# Editing a minibinder against a bacterial VOC domain-containing protein

The target was a bacterial VOC domain-containing protein, and the sequence used may represent a single domain of it.

Target sequence: MKDAPLHLRFHHMGLAVRSDETAAEFLTWMGYVCGPLVYDLEQDVRLRMCEKTGAPSVEIVTFGKGDGPLSQMLKRFDQLIYHTCYEVDDRDRALVSLENSGFRVTLASPPRPAILFGGRLVSFHLVPGFGLIELLSAQ

Starting 91-residue minibinder: MATFVFVFKSRDAAEEFLAALEERYGDDPDVEIDADLSEPDESGNWPIVVDMSEDNFAALIEYLAEENGLDDAEEVWKYYGGWVIYAQNPR

Backbone model:
Amino acid sequence: MKDAPLHLRFHHMGLAVRSDETAAEFLTWMGYVCGPLVYDLEQDVRLRMCEKTGAPSVEIVTFGKGDGPLSQMLKRFDQLIYHTCYEVDDRDRALVSLENSGFRVTLASPPRPAILFGGRLVSFHLVPGFGLIELLSAQ
Amino acid sequence: MATFVFVFKSRDAAEEFLAALEERYGDDPDVEIDADLSEPDESGNWPIVVDMSEDNFAALIEYLAEENGLDDAEEVWKYYGGWVIYAQNPR
Repeated sequence: MKDAPLHLRFHHMGLAVRSDETAAEFLTWMGYVCGPLVYDLEQDVRLRMCEKTGAPSVEIVTFGKGDGPLSQMLKRFDQLIYHTCYEVDDRDRALVSLENSGFRVTLASPPRPAILFGGRLVSFHLVPGFGLIELLSAQ
Repeated sequence: MATFVFVFKSRDAAEEFLAALEERYGDDPDVEIDADLSEPDESGNWPIVVDMSEDNFAALIEYLAEENGLDDAEEVWKYYGGWVIYAQNPR
């Protein structure tokens, strides 16, 4: 029987930028295929998934309609990779396994459907010393 | 030290959160709070920007759970109707 951490599969890096166009052009030059810009109403951001076989996927995250969290963040930074995402078979079991392994994990964003992932649930957690992680439910 | 952007769907919830934040950290020189709740953003949300340590973020969530008689962090976020984005400043 496998430990829950063995079910955490890297999914993508989240890259926050002021303009998706330059980031997408660079990733395309690097051989990525960049998808369309999609608006996430819940977070008030626009998202663009970029994929390349054999390379880590990159989720480009840019401004939504207002002064939401991304616009406030990007007043302080030109751009940043601000989260890594992991697919999990069972979110609750993965969190219990992290806690049992001695990692302090604090919920930053409760589970909600993600438009880019067909309504699969995502949640965000802070791991001190590492950063913000996203857990994407397999179903 | 990191930058946290807290976002709320309700002005009243944002004001309650800000008041608790200022009560807990208002005199702490290592915590900087930047909020203007006079108008919502274009999506109808209210942001509060805080520079604080990751340990202070974890402690804040625990404090809010205790002060509101809530069981855990998920209940805190449900109570306030909010979420947070986080970015780490270079040190």

The target site comprised a helical patch (P69, L70, Q72, M73, R76), a strand surface (including T106–S109, L126 and L132) and polar edges around E42–D44 and K65–G68. All structures and binding outcomes were computed, not measured in the laboratory. Each candidate was made from the template, the best design at that point, and compared with it. Edits always refer to binder residues.

## D41H+P90Y

Both positions lay in loops. D41 contacted target D67 and the G68 backbone, close to the like-charged D44, while P90 grazed target F77. The pair was predicted to be neutral and was not kept. H41 avoided the charge conflict and hydrogen-bonded to the D67 backbone, but Y90 came no closer to F77. Histidine may simply have exchanged one backbone contact for another.

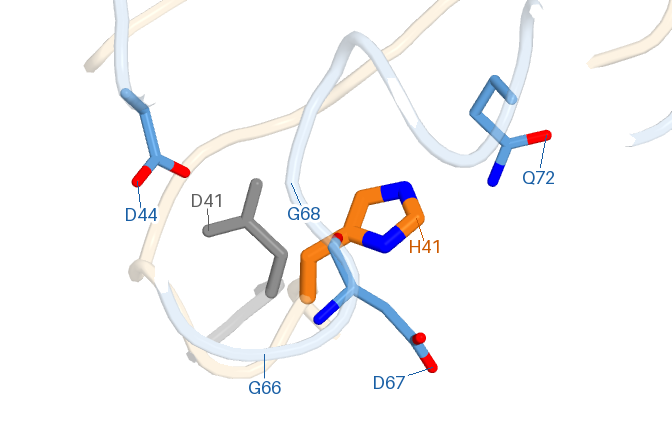
D41H near target D44, D67 and G68, with the old side chain gray, the new one orange and target residues blue. Each close-up shows one of several predicted models, with close polar atoms joined by dashes; the description keeps to bonds found in a majority of the models.

## N89H

Loop residue N89 had only marginal contact with target F77. The candidate ranked worse. H89 brushed target R76 and F77, and binder K9 now lay near target R112. Repulsion between those positive charges may have contributed.

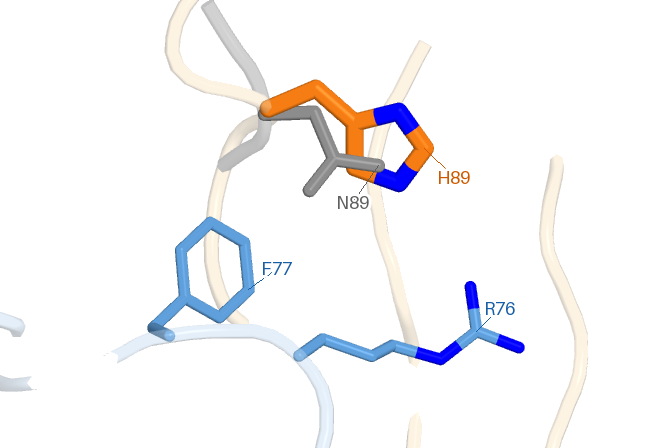
N89H beside target R76 and F77.

## V5L+V84H

V5, on the first strand, rested against target P69 and Q72. V84, on the fourth, contacted target A108 and made backbone hydrogen bonds with A108 and S109. The combination was predicted to be deleterious, and the binder could not be placed reliably. Either larger side chain might have crowded the interface.

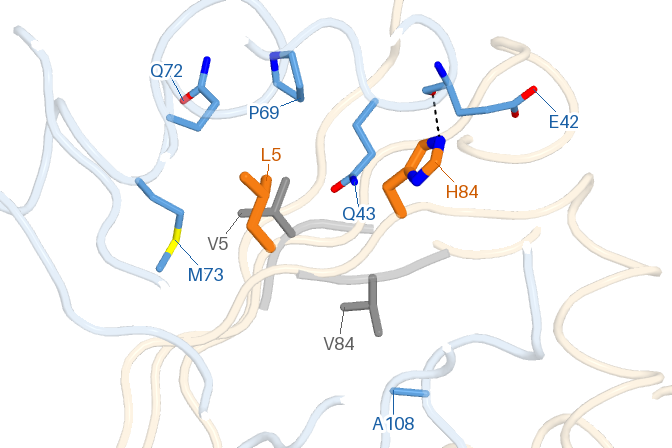
V5L+V84H with target P69, Q72, M73 and A108.

## F57W+W83F

F57, on the second helix, lay against target T106, A108 and L126, while W83, on the fourth strand, met target Q43 and S109. These edits were expected to hurt, and the binding arrangement became uncertain. Ring size may have mattered at either position, but the effects could not be separated.

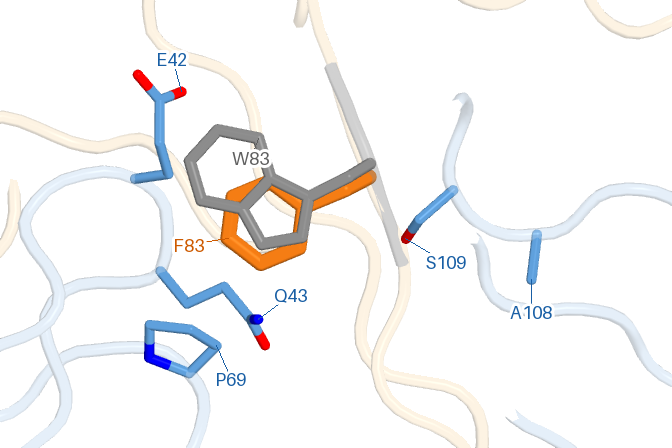
W83F near target Q43, A108 and S109.

## Y86W

Y86, on the fourth strand, contacted target L126, G131 and L132. Tryptophan was predicted to be neutral and was not adopted. It turned toward target L70, M73 and Y82 and hydrogen-bonded to the P69 backbone, while binder K9 lost its salt bridge to target E42. One hydrophobic patch apparently substituted for another.

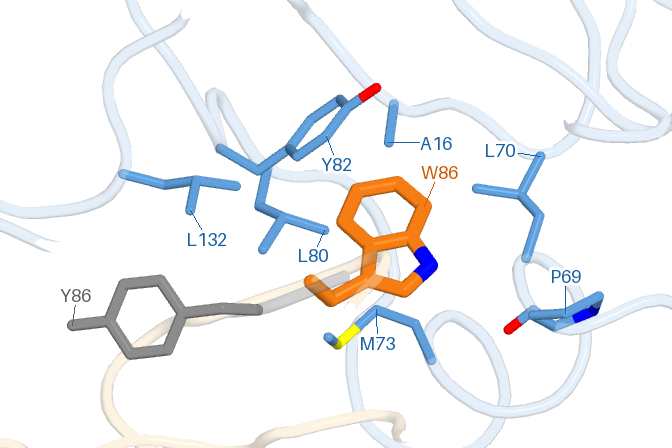
Y86W among target P69, L70, M73, Y82 and L132.

## E54D+V84A

E54, on the second helix, touched target L126 and P128 and hydrogen-bonded to the G129 backbone. V84 sat against target A108, with backbone bonds to A108 and S109. This candidate ranked better and became the template.

D54 retained L126 and P128 but lost the hydrogen bond, and A84 kept only the backbone pairing with A108. Elsewhere, binder D41 no longer lay near target D44, although the K9 salt bridge was lost. Shorter side chains may have allowed an easier fit, but neither edit was tested alone.

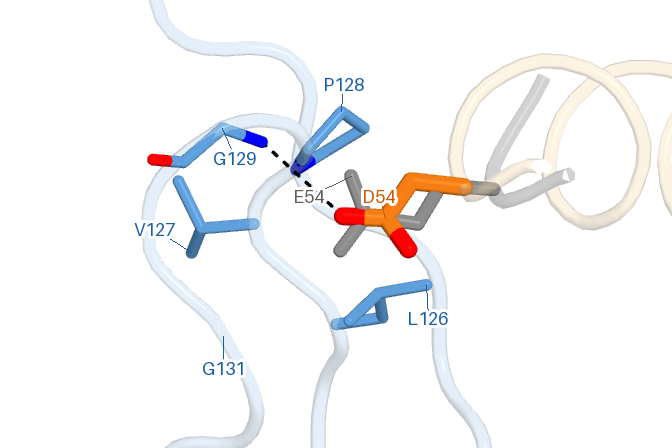
E54D beside target L126, P128 and G129.

## D27G

Loop residue D27 had no consistent contact with the target. Replacing it left the ranking essentially unchanged, and the template stood. G27 was likewise outside the interface, which probably explained the indifference.

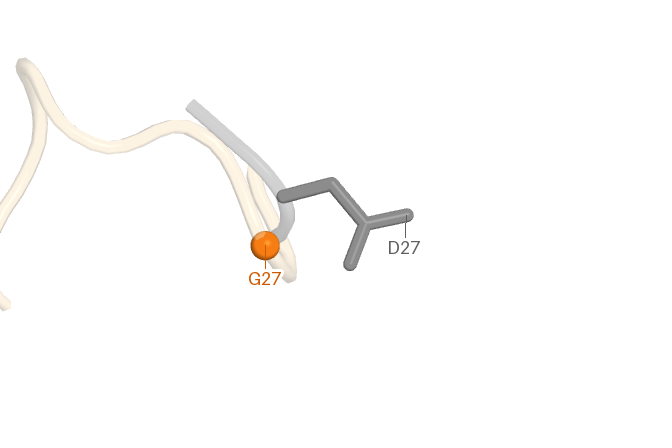
D27G, with no target residue near enough to be drawn.

## A73V+G82V

A73, on the third helix, rested on target L107, and G82, on the fourth strand, skimmed target P110 and R112. The two valines were predicted to be deleterious. The binder shifted: V73 only grazed T106 and L107, V82 made no lasting contact, and binder T3 lost its packing against target M73 and R76. Added bulk at one or both positions may have displaced it.

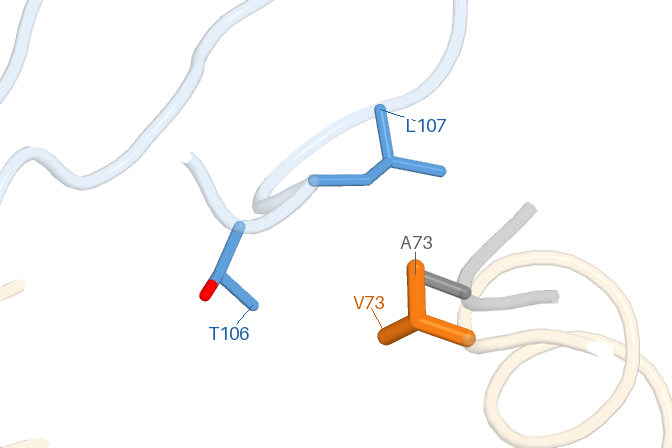
A73V next to target T106 and L107.

## F57A+N89G

F57 covered target T106, A108 and L126, whereas N89 scarcely reached target F77. The candidate ranked worse. A57 retained just a faint contact with L126, and G89 remained marginal. Loss of the ring's hydrophobic packing was the likelier cause, though it was not isolated.

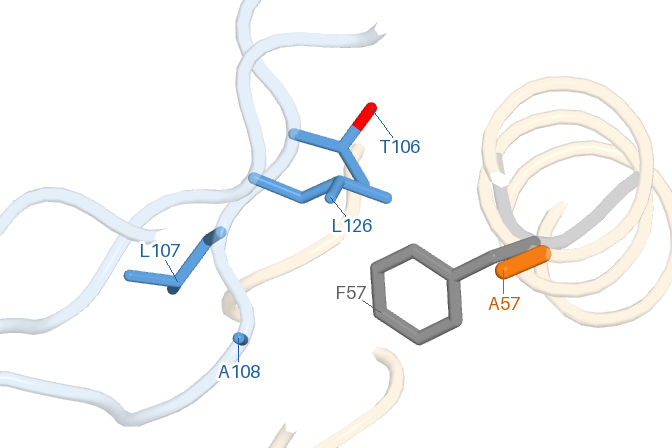
F57A facing target T106, A108 and L126.

## V7N+E62T

V7, on the first strand, contacted target P69, and E62, on the second helix, formed a salt bridge with target R104. The predicted effect was neutral, so neither edit was kept. N7 hardly reached P69 and T62 lost the bridge, while binder S43 gained a hydrogen bond to the target G68 backbone. The lost contacts were apparently dispensable or compensated.

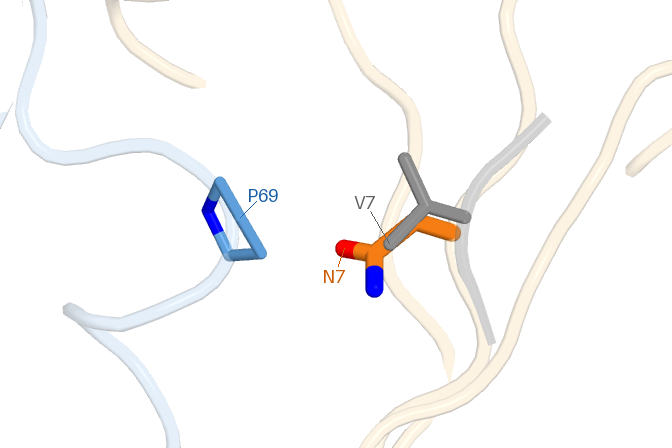
V7N near target P69.

## F57H+E62D

These edits replaced the ring lying on target T106, A108 and L126 and the acid paired with target R104. Together they were expected to hurt. H57 made only glancing contacts, D62 did not sustain the bridge, and binder T3 lost its hydrogen bond to target R76. Because the bridge had been lost without penalty in V7N+E62T, suspicion fell on the smaller, more polar ring at 57.

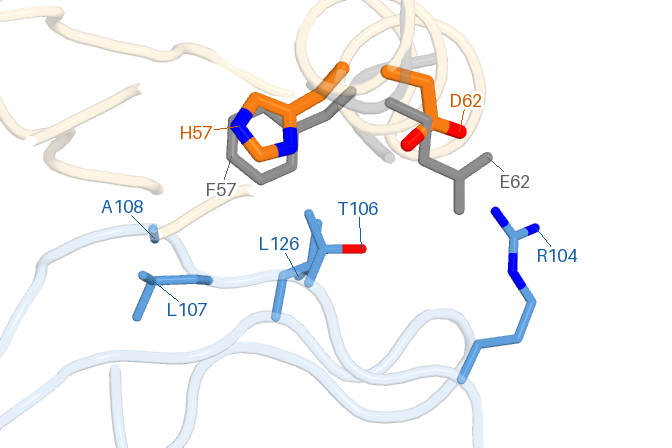
F57H+E62D with target R104, T106, A108 and L126.

## D41S+S43A

In the template, loop residue D41 contacted target D67 and G68, and S43 hydrogen-bonded to target D44. The pair was predicted to be beneficial and was carried forward. S41 lightly touched D44, D67 and G68, and A43 packed against D44. Binder E42 moved from target D67 to K65, and binder W83 regained target Q43.

Removing a negative charge between two target aspartates plausibly helped. However, D41H had also removed it without net gain, so side-chain size or the edit at 43 may have mattered too.

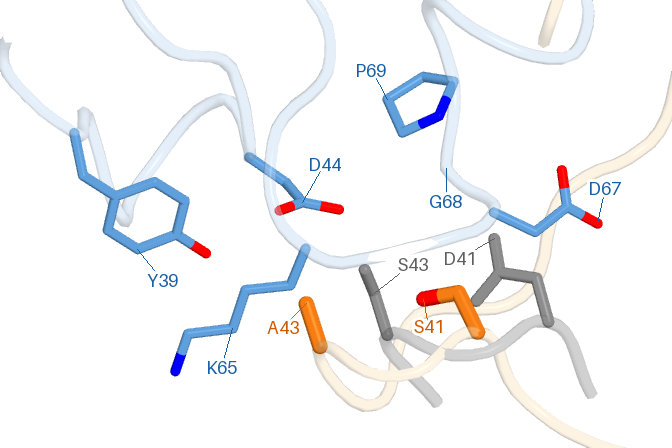
D41S+S43A near target D44, K65, D67 and G68.

## E42K

Binder E42, in the same loop, lay against target K65. The charge reversal ranked worse. K42 still contacted K65, suggesting that the penalty came from placing two positive side chains together.

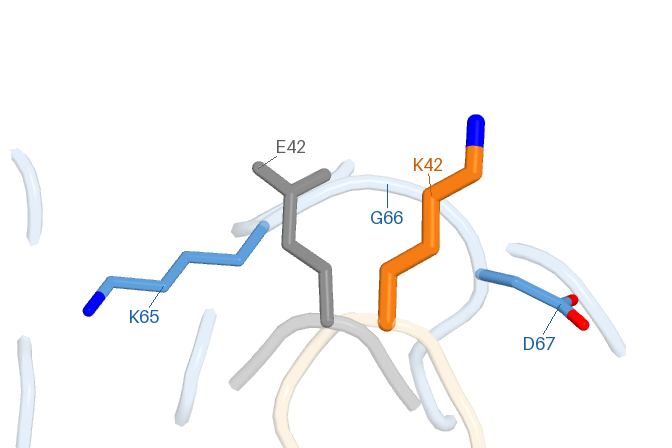
E42K beside target K65, G66 and D67.

## V5I+A84V

V5 contacted target P69 and Q72, and A84 paired with target A108 through its backbone. This combination was predicted to be strongly deleterious. I5 exchanged P69 for target M73, and V84 recovered its original contacts. However, binder T3 lost M73, E42 lost K65 and W77 lost A108. The extra bulk may have unsettled neighboring packing, although the contacts did not readily explain so large a decline.

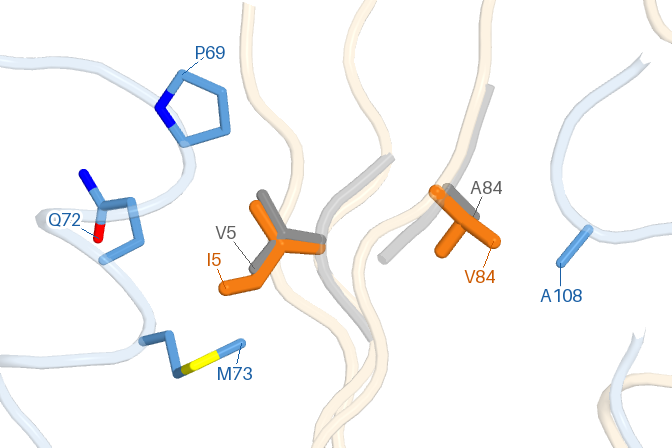
V5I+A84V with target P69, Q72, M73 and A108.

## V49A+A84Y

V49, on the third strand, touched target Q72, while A84 was backbone-bonded to target A108. The candidate ranked far worse and yielded no dependable binding arrangement. Tyrosine may have been too large for position 84, consistent with the histidine and valine candidates, but the truncation at 49 could also have contributed.

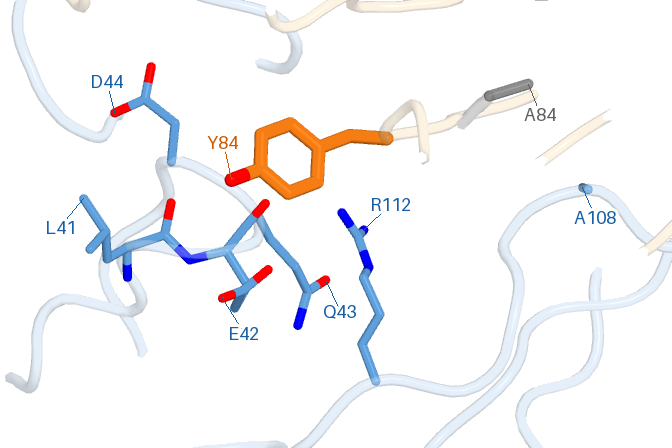
A84Y laid onto the template's pose, near target E42, Q43, A108 and R112.

## D51P

D51, on the third strand, formed a salt bridge with target R76. Proline was expected to hurt. It made no steady target contact, and binder T3 also lost its hydrogen bond to R76. The missing charge probably mattered, although proline, which lacks a backbone NH, may also have disturbed the strand.

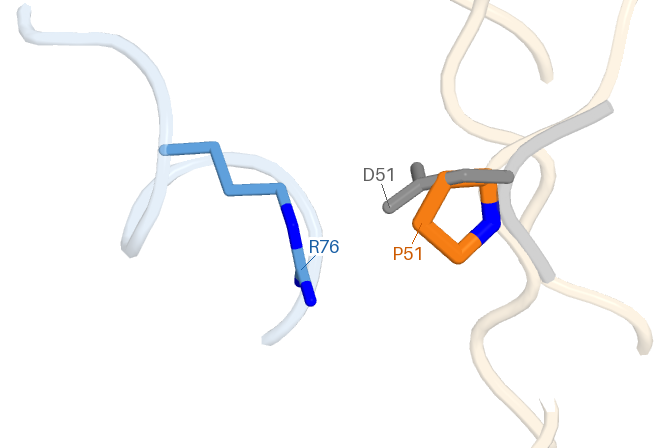
D51P opposite target R76.

## N45R+D54E

Loop residue N45 grazed target D44, and D54 contacted target L126. These edits were predicted to be deleterious. R45 hydrogen-bonded to the target L41 backbone, and E54 recovered P128 and the G129 backbone bond. The added contacts did not explain the decline. It fitted a preference for aspartate at 54, but the arginine could equally have been responsible.

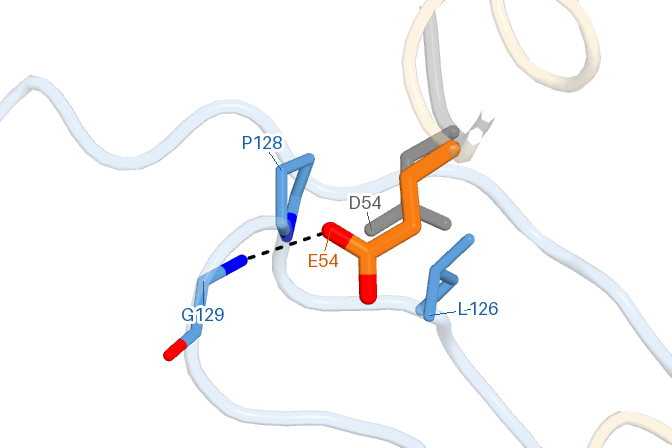
D54E next to target L126, P128 and G129.

## P47L

P47, on the third strand, only brushed target Q72. Leucine was predicted to be beneficial, and this candidate became the template. L47 packed against target G68 and P69, probably covering nonpolar surface that proline could not reach. Replacing proline may also have suited the strand backbone.

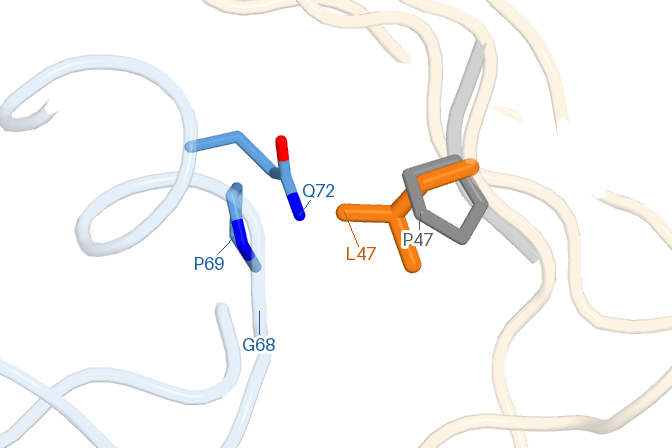
P47L with target G68, P69 and Q72.

## Final design and target preferences

The best design carried D41S+S43A+P47L+E54D+V84A. It ranked far better than the starting design, and its interface was predicted with confidence.

Final sequence: MATFVFVFKSRDAAEEFLAALEERYGDDPDVEIDADLSEPSEAGNWLIVVDMSDDNFAALIEYLAEENGLDDAEEVWKYYGGWAIYAQNPR

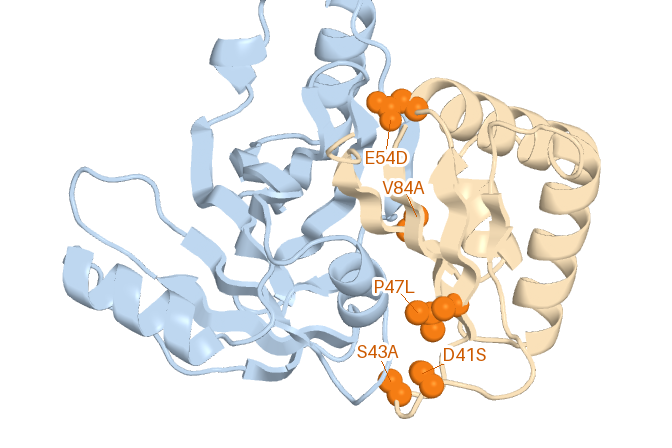
The final complex, with the target pale blue, the binder pale orange and side chains that differ from the start shown as orange spheres.

The predictions favored hydrophobic coverage of two target surfaces. On the helical patch, binder V5, L47 and I85 gathered around target P69, with leucine at 47 supported by a single edit. On the strand surface, binder F57 covered T106, A108 and L126, and every candidate replacing it ranked worse, though always alongside another edit. Binder W77 engaged target L107–P110 but was never varied, and position 86 accepted either tyrosine or tryptophan.

Around these surfaces, the predictions favored complementary charge: an acid at binder 51 for target R76 and another at 42 for target K65. Paired edits supported small, uncharged residues at 41 and 43 near target D44 and D67, aspartate at 54, and alanine at 84, where the backbone paired with target A108. The salt bridge from binder 62 appeared optional.

The predictions argued against lysine at binder 42, proline at 51 and histidine at 89. Less directly, they disfavored added bulk at 5, 73, 82 and 84, even where a larger side chain brought new contacts.